# Designing a minibinder for the tail terminator of Alkalilimnicola ehrlichii

Target, the tail terminator: MHARAKIREAVAERLLLVQRVAGNVYETRLHALEGRELPGLTVATGNERSEQYTDDRDMRRELQVQVAVHVRGAHDFDREADSIAAEVESVLMTEPTLGGRLANFYLSETQPDYSGEGERRVGRLAMTFMATYYTYEDAPESIIPTEHEAD

Starting binder: SEEEEEEEEELREELLRKMEIVVRILGRERGESEAEIEAALERLREMAERWGADPERFREFLRRLMEAYAQ

Predicted structure:
């Protein structure tokens, strides 16, 4: 399993601490959340940029981790989504190394989804976190611990 | 029906797996040993045999566990 998938799984597991979604945390979702899945969180990986970090062949990887808040489309969905988003930030930033996996982890962008003309009425708030981690070039499944030279 | 019972059992098992993950996370944050965490997981599994597939069970479990770990 690629290290980026391990990071996605670890983020999803950590987000189980978000009380407002009552365990409704899903990884990489092809279909919209509905019914009992709301309110809920989806966790996906976005773009990743990889480069050789040193003259050795360790790879520095900068990964987008996308956490989307999904709420029912009610007149106060903004308030509910913001409340959940605050809890997401608090839960993730309490331990930003994600168990020693990440050299850097921060929220870079929060974007509400205003495409309310969709086939379903679900409010969505997309949170993009930037995660920095290291692997050796020939071992993309193995995360080099955060004690790497970037300290 | 039989299909409804299978779906309910799948949901119960999924909720239990999620609760086990939470126990491991909070136990490690509190500095519990792996042996202490496994003992807590065994107690959880014994309790879960009596549960239905109710998401409010997860919310109450999480609330109680976080209170216990906050002392």
């Amino acid at each position: 399993m690629h290290a980026r998938a391990k990071i996605r799984e670890a983020v999803a597991e950590r987000l189980l601490l978000v009380q407002r979604v009552a365990g409704n945390v899903y990884e990489t979702r092809l279909h919209a959340l509905e019914g009992r899945e709301l309110p809920g969180l989806t966790v996906a990986t976005g773009n990743e940029r990889s480069e050789q970090y040193t003259d050795d062949r360790d790879m520095r990887r900068e990964l987008q981790v996308q956490v989307a808040v999904h709420v029912r489309g009610a007149h106060d969905f903004d308030r509910e989504a913001d409340s959940i988003a605050a809890e997401v930030e608090s839960v993730l930033m309490t331990e930003p190394t994600l168990g020693g996996r990440l050299a850097n982890f921060y929220l870079s962008e929060t974007q509400p989804d205003y495409s309310g003309e969709g086939e379903r009425r679900v409010g969505r708030l997309a949170m993009t976190f930037m995660a920095t981690y290291y692997t050796y070039e020939d071992a993309p499944e193995s995360i080099i611990p955060t004690e790497h030279e970037a300290d | 029906s039989e299909e409804e019972e299978e779906e309910e059992e799948e949901l119960r098992e999924e909720l239990l797996r999620k609760m086990e993950i939470v126990v491991r996370i909070l136990g490690r944050e509190r500095g519990e040993s792996e042996a202490e965490i496994e003992a807590a997981l065994e107690r959880l599994r014994e309790m879960a045999e009596r549960w239905g597939a109710d998401p409010e069970r997860f919310r109450e479990f999480l609330r109680r566990l976080m209170e216990a770990y906050a002392q």

All structures and binding outcomes here are computational predictions, and none comes from an assay.

## Step 1

Would you expect the mutations L11E, M66I and A70R to help this binder engage the target?

Prediction: No, engagement seems about the same. Binder E11 and R70 form salt bridges with target R36 and E87, respectively, and I66 reaches target L17. However, the binder shifts and its F58 leaves target A22 and G23, perhaps cancelling the gains. The starting design remains the reference, the best design so far, on which each step builds.

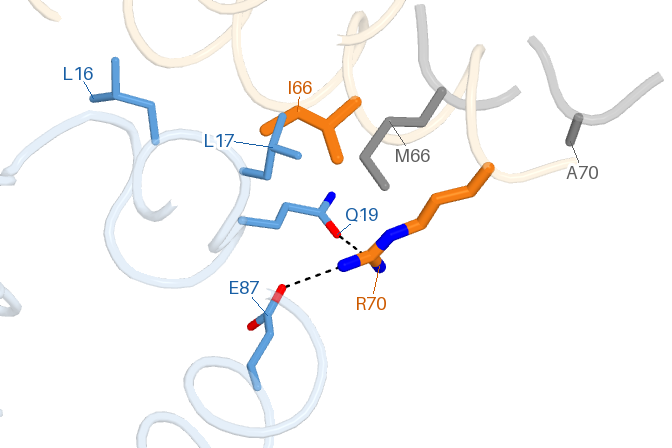
M66I and A70R near target L17, Q19 and E87, with old side chains gray, new ones orange and target residues blue. These views use one predicted model apiece and draw its polar contacts as dashes; the description keeps to bonds found in a majority of the models.

## Step 2

Judge the variant with E8R and K18R: does binding drop?

Prediction: Yes, it drops. In helix 1, R18 keeps lysine's contacts and adds a hydrogen bond to the target's V25 backbone, while position 8 has no steady partner before or after. Binder L62 loses target L17, but the contacts do not clearly explain the decline.

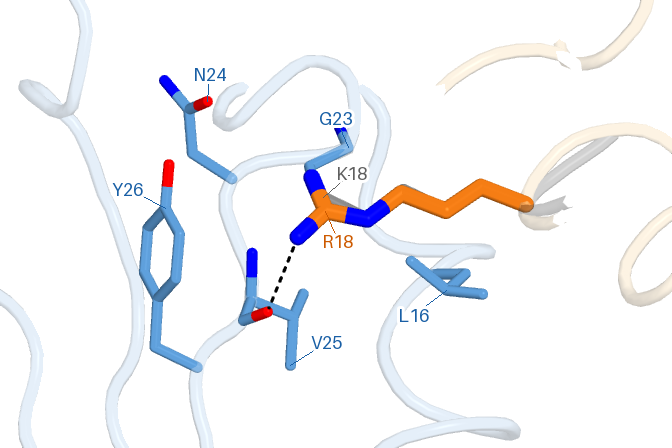
K18R beside target L16, G23 and V25.

## Step 3

True or false: relative to the reference, E6R, L62Y and M66L would favor binding?

Prediction: True, and this variant becomes the reference. In helix 3, L62 lay against target L17 and Q19; Y62 instead hydrogen-bonds to the target's L16 backbone and rests on its A22 and G23. A ring tipped with a hydroxyl plausibly suits these small residues and accessible backbone.

Binder L66 adds contact with target L17, R6 has no steady partner, and E8 replaces L11 at target R36, forming a salt bridge. No single mutation can take the credit.

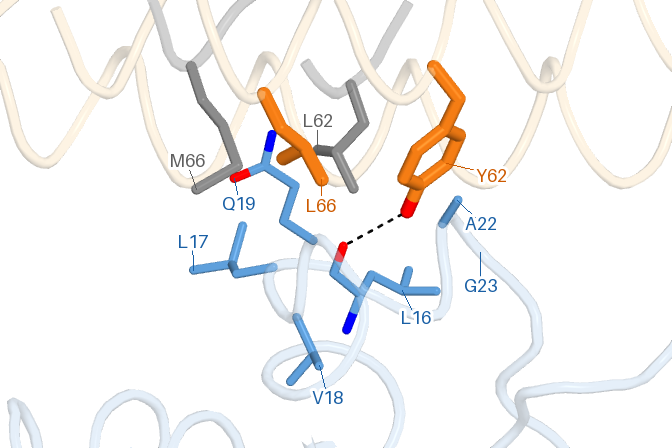
L62Y and M66L near target L16, L17, Q19, A22 and G23, with the earlier binder laid onto the variant's pose.

## Step 4

Where does the variant with A48S, Y62A and L66I land relative to the reference?

Prediction: Far below it. Alanine loses all of tyrosine's contacts, the likeliest cause, since I66 still meets target L17 and Q19 and position 48, in helix 2, makes no lasting contact either way.

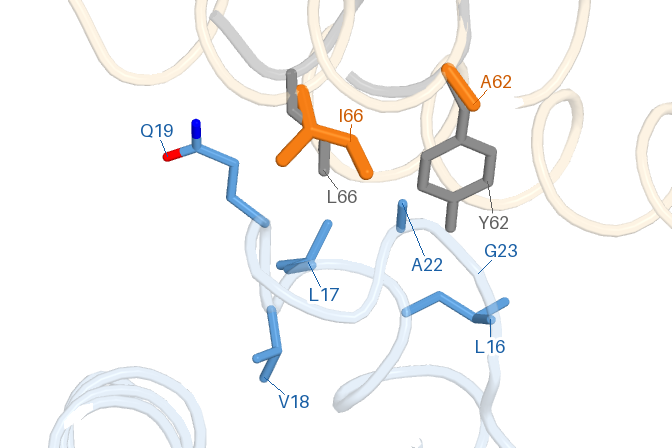
Y62A and L66I facing target L16, L17, Q19, A22 and G23.

## Step 5

What's the likely effect of E8M, K18E and I21T?

Prediction: Likely a large loss in binding. The variant cannot be placed reliably, so only the old contacts offer clues. The mutations remove the charge paired with target R36, put an acid where lysine bonded to the target's backbone, and shrink the hydrophobic cover over target E13 and L16.

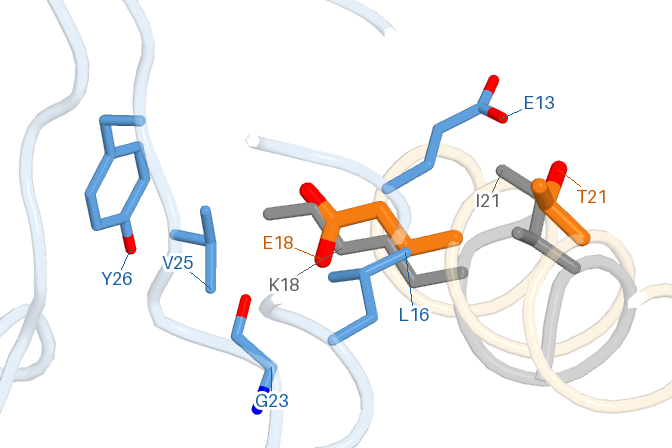
K18E and I21T near target E13, L16 and G23, with the variant laid onto the reference's pose.

## Step 6

Do L66I and A70R strengthen binding?

Prediction: Yes, and both are carried into the new reference. I66 keeps leucine's contacts with target L17 and Q19. Where alanine had no partner, the long R70 hydrogen-bonds to the target's Q19 and L17 backbone and pairs with its E87. Binder R63 also engages target Q19.

I66 and R70 brought no net gain in step 1, alongside L11E and without Y62, so their value may depend on context.

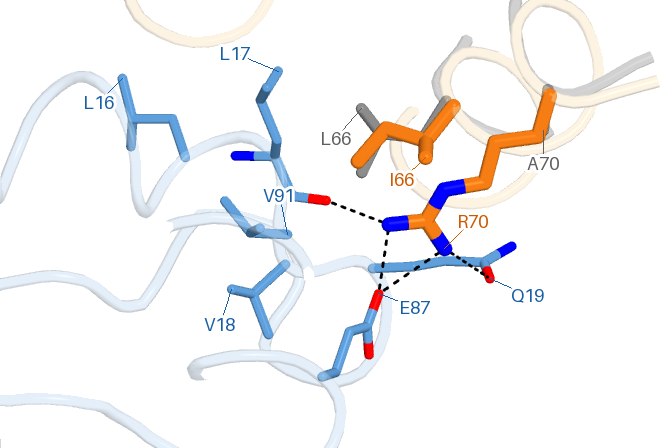
L66I and A70R beside target L17, Q19 and E87.

## Step 7

Would you expect R63N and E67Y to help the binder engage the target?

Prediction: No, they should greatly hinder engagement. The shorter N63 keeps its backbone hydrogen bond to target Q19 but stops packing against target Q19 and A22. Y67, like the glutamate, only grazes that glutamine, and binder R70 loses its bond to it. A looser fit here may explain the loss.

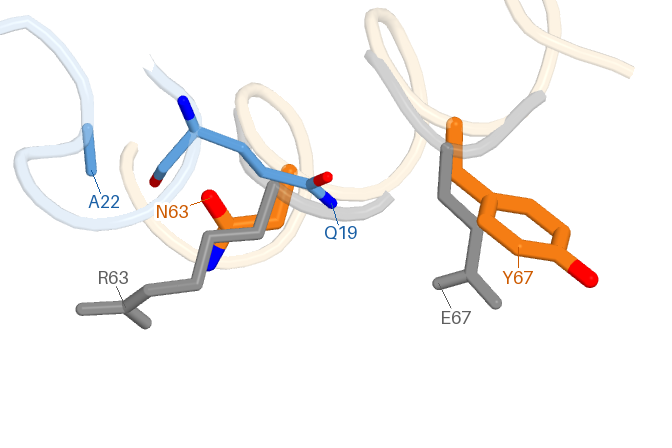
R63N and E67Y near target Q19 and A22.

## Step 8

Judge the variant with L26M and Y62E: does binding drop?

Prediction: Yes, it drops sharply. M26 still rests on target L17, but E62 only brushes the surface and loses the bond to the target's L16 backbone. A carboxylate cannot donate a hydrogen bond as tyrosine does, and probably suits this uncharged patch poorly.

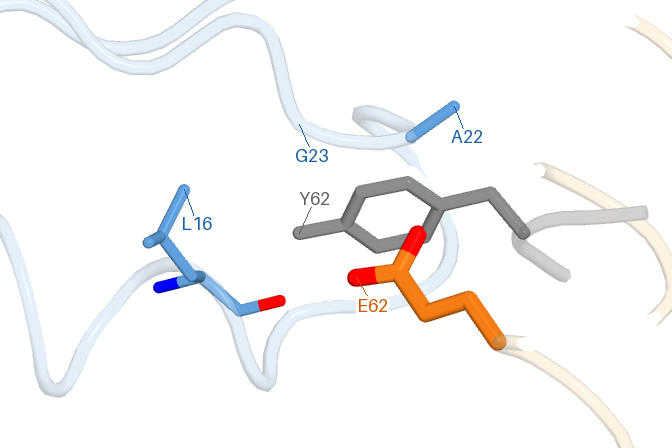
Y62E opposite target L16, A22 and G23.

## Step 9

True or false: I25L and R59K would favor binding?

Prediction: False; binding would be about the same, so the reference stays. L25 covers target E13 and L17 as isoleucine did. K59 keeps contact with the target's A22 and R36 backbone but gives up hydrogen bonds to its A22 and N24. Both positions seem to tolerate a similar side chain.

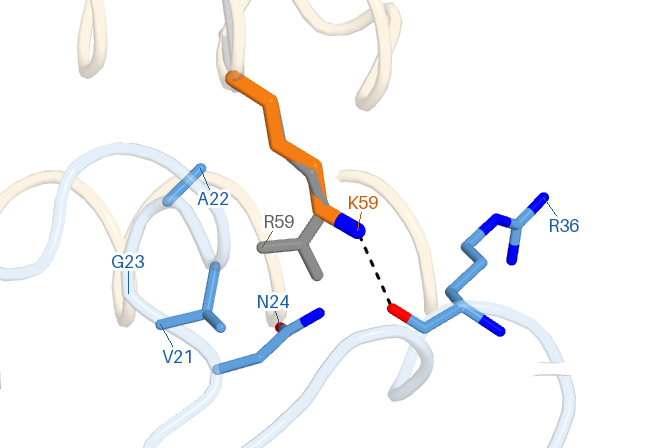
R59K beside target A22, N24 and R36.

## Step 10

Where does the variant with E8Q and K18F land relative to the reference?

Prediction: Far below it, with no dependable bound arrangement. Glutamine lacks the charge that paired with target R36, and phenylalanine's ring cannot replace lysine's hydrogen bond to the target's G23 backbone. Either could matter.

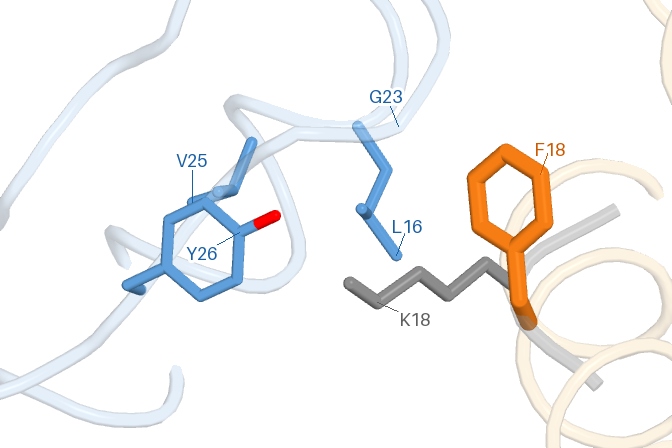
K18F near target L16, G23 and V25.

## Step 11

What's the likely effect of E8V, K18R and E29K?

Prediction: Likely a severe loss in binding. The binder's placement is uncertain, so the contacts of its R18 are unknown. Binder E8 and E29 had paired with target R36 and R14; both acids are gone, and K29 might repel its arginine neighbor.

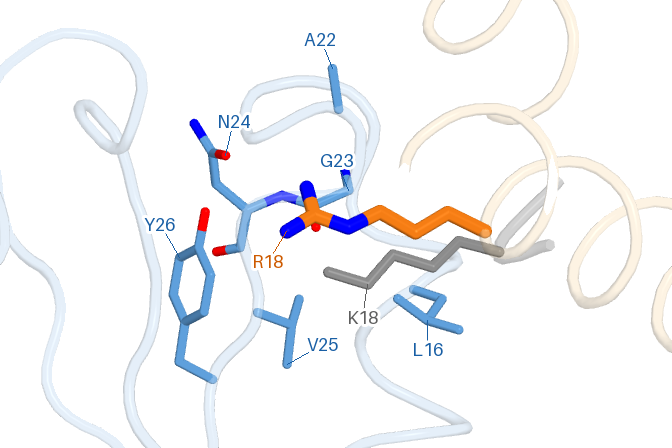
K18R near target L16, G23 and V25, with the variant superimposed on the reference's pose.

## Step 12

Do E8R, E32M and Y62S strengthen binding?

Prediction: No, binding gets much weaker. R8 loses the salt bridge to target R36, and binder loop position 32 stays out of steady contact. S62 keeps a hydroxyl but none of tyrosine's contacts, suggesting that reach and ring surface matter. Binder F58 returns to target A22 and G23, apparently without compensating.

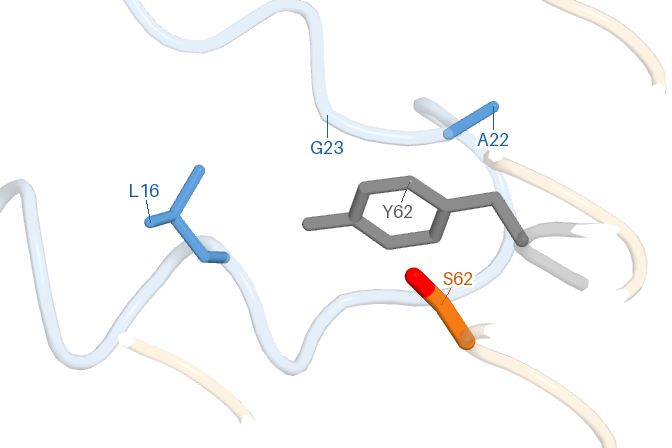
Y62S facing target L16, A22 and G23.

## Step 13

Would you expect E8R, K18R and Y62I to help engagement?

Prediction: No, they should hinder it badly. R18 again adds a bond to the target's V25 backbone, but R8 loses target R36 and I62 retains only target A22. Hydrophobic bulk alone may not replace tyrosine, though the mutations' effects cannot be separated.

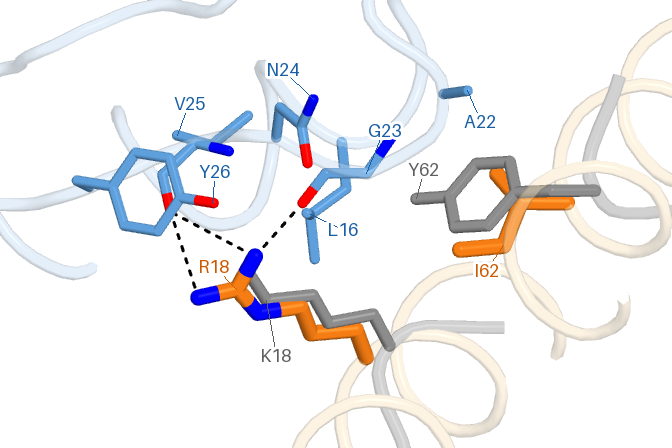
K18R and Y62I around target L16, A22, G23 and V25.

## Step 14

Judge the variant with R63E and R70S: does binding drop?

Prediction: Yes, it drops. E63 still lies against target Q19 and A22 but loses its backbone hydrogen bond. The short, neutral S70 gives up target L17, Q19 and E87. This suggests that the arginines help hold down the end of helix 3.

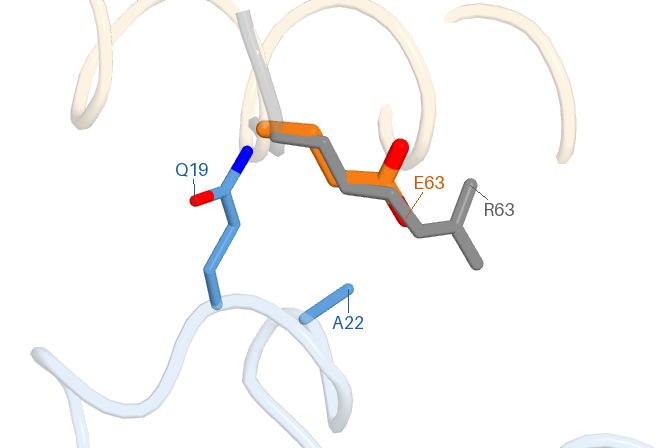
R63E beside target Q19 and A22.

## Step 15

True or false: I25W and P55W would favor binding?

Prediction: False; they would strongly disfavor it. W25 leaves target E13 and L17 for target R14, perhaps because the indole is too large for isoleucine's place. W55 leans on target R36, which proline only skimmed, but that added contact does not rescue the variant.

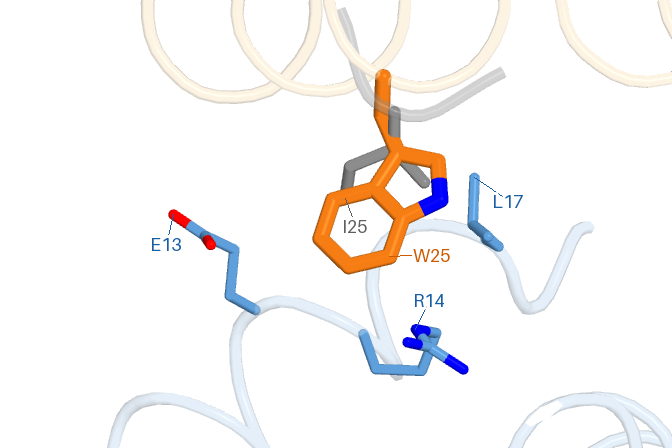
I25W near target E13, R14 and L17.

## Step 16

Where does the variant with I21W and P55L land relative to the reference?

Prediction: Below it. W21 still covers target E13 and L16, and L55 hardly reaches target R36, as before. Binder R59 stops packing against target A22, but otherwise the contacts explain little.

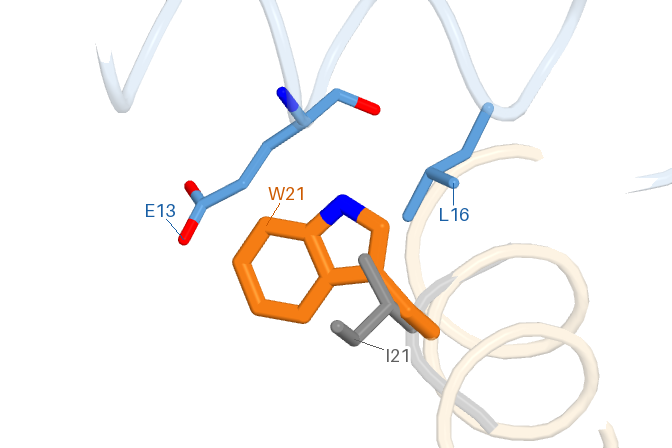
I21W against target E13 and L16.

## Step 17

What's the likely effect of Y62H and I66Y?

Prediction: Likely a large loss in binding. H62 preserves the bond to the target's L16 backbone but moves from its A22 and G23 to its L17 and Q19. Y66 loses target L17, and binder R59 loses bonds to target A22 and N24. The hydrogen bond from position 62 seems insufficient without the surrounding fit.

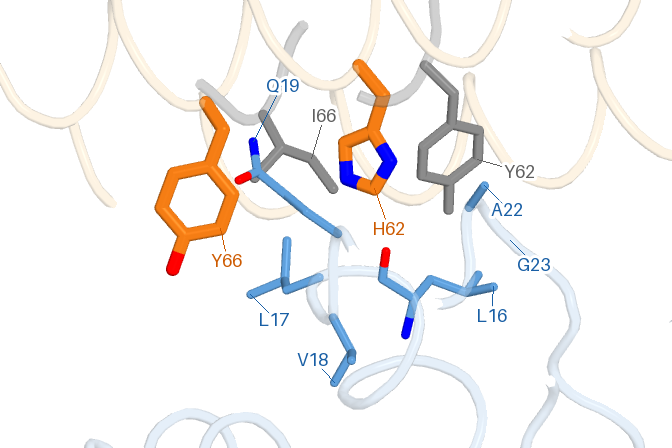
Y62H and I66Y near target L16, L17, Q19, A22 and G23.

## Step 18

Do L11H and I66W strengthen binding?

Prediction: No, binding gets far weaker. Locally both add contact: H11 settles against target R36, and W66 keeps isoleucine's partners while bonding to the target's L17 backbone. Yet binder R59 loses its hydrogen bonds to target A22, N24 and R36, possibly because the new rings disturb how the helices sit.

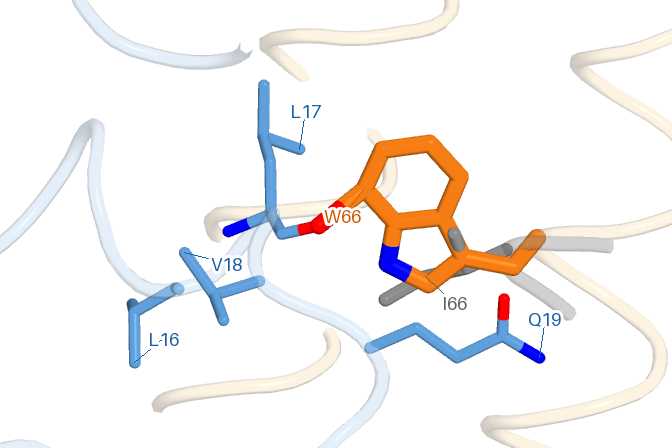
I66W beside target L17 and Q19.

## Step 19

Would you expect E4D, K18Y and R59Y to help engagement?

Prediction: No, they should hinder it severely, and no trustworthy placement emerges. Binder E4 had only grazed target R36, so the likelier cause is the replacement of K18 and R59, flexible donors to the target's backbone, with stiff rings.

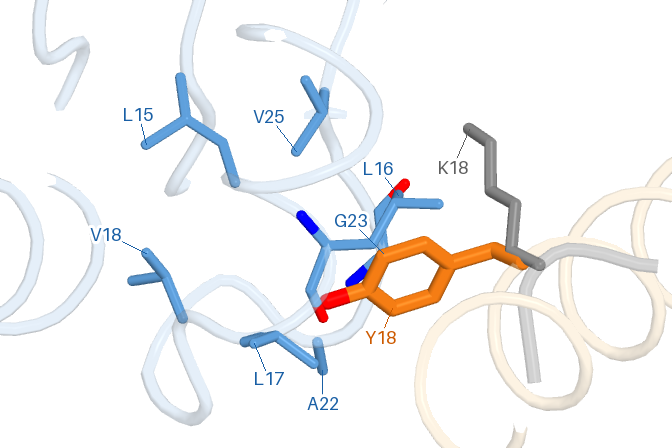
K18Y near target L16, G23 and V25, with the variant laid onto the reference's pose.

## The final design

The best design comes from step 6. It carries E6R, L62Y, M66I and A70R relative to the start and is predicted to bind far better, with a confidently modelled interface.

Final binder: SEEEEREEEELREELLRKMEIVVRILGRERGESEAEIEAALERLREMAERWGADPERFREFYRRLIEAYRQ

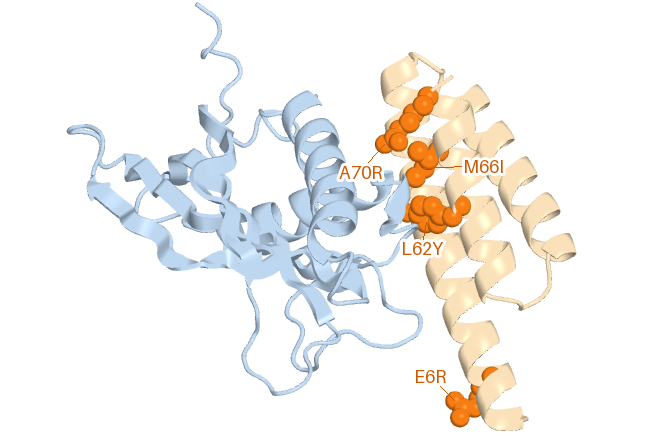
The final complex, with the target pale blue, the binder pale orange and side chains that differ from the start as orange spheres.

## What this target wants from a binder

The predictions favor moderately sized aliphatic side chains over target L16 and L17: binder I21, V22, I25 (or leucine), L26 and I66. Beside them, they favor tyrosine at position 62, which both bonds to the target's L16 backbone and covers its A22 and G23.

Around this core, they favor long, positively charged donors: binder K18 at the target's G23 backbone, R59 (or lysine) at its loops, R63 at its Q19, and R70 at its L17, Q19 and E87. Acids at binder positions 8 and 29 complement target R36 and R14.

The predictions argue against replacing binder Y62 or K18, removing those acids, shortening R63 or R70, or putting large aromatics at positions 21, 25 and 66. These mutations came in groups, so each individual warning is an inference. Judge a new contact by what happens across the whole interface, since it can come at the expense of others.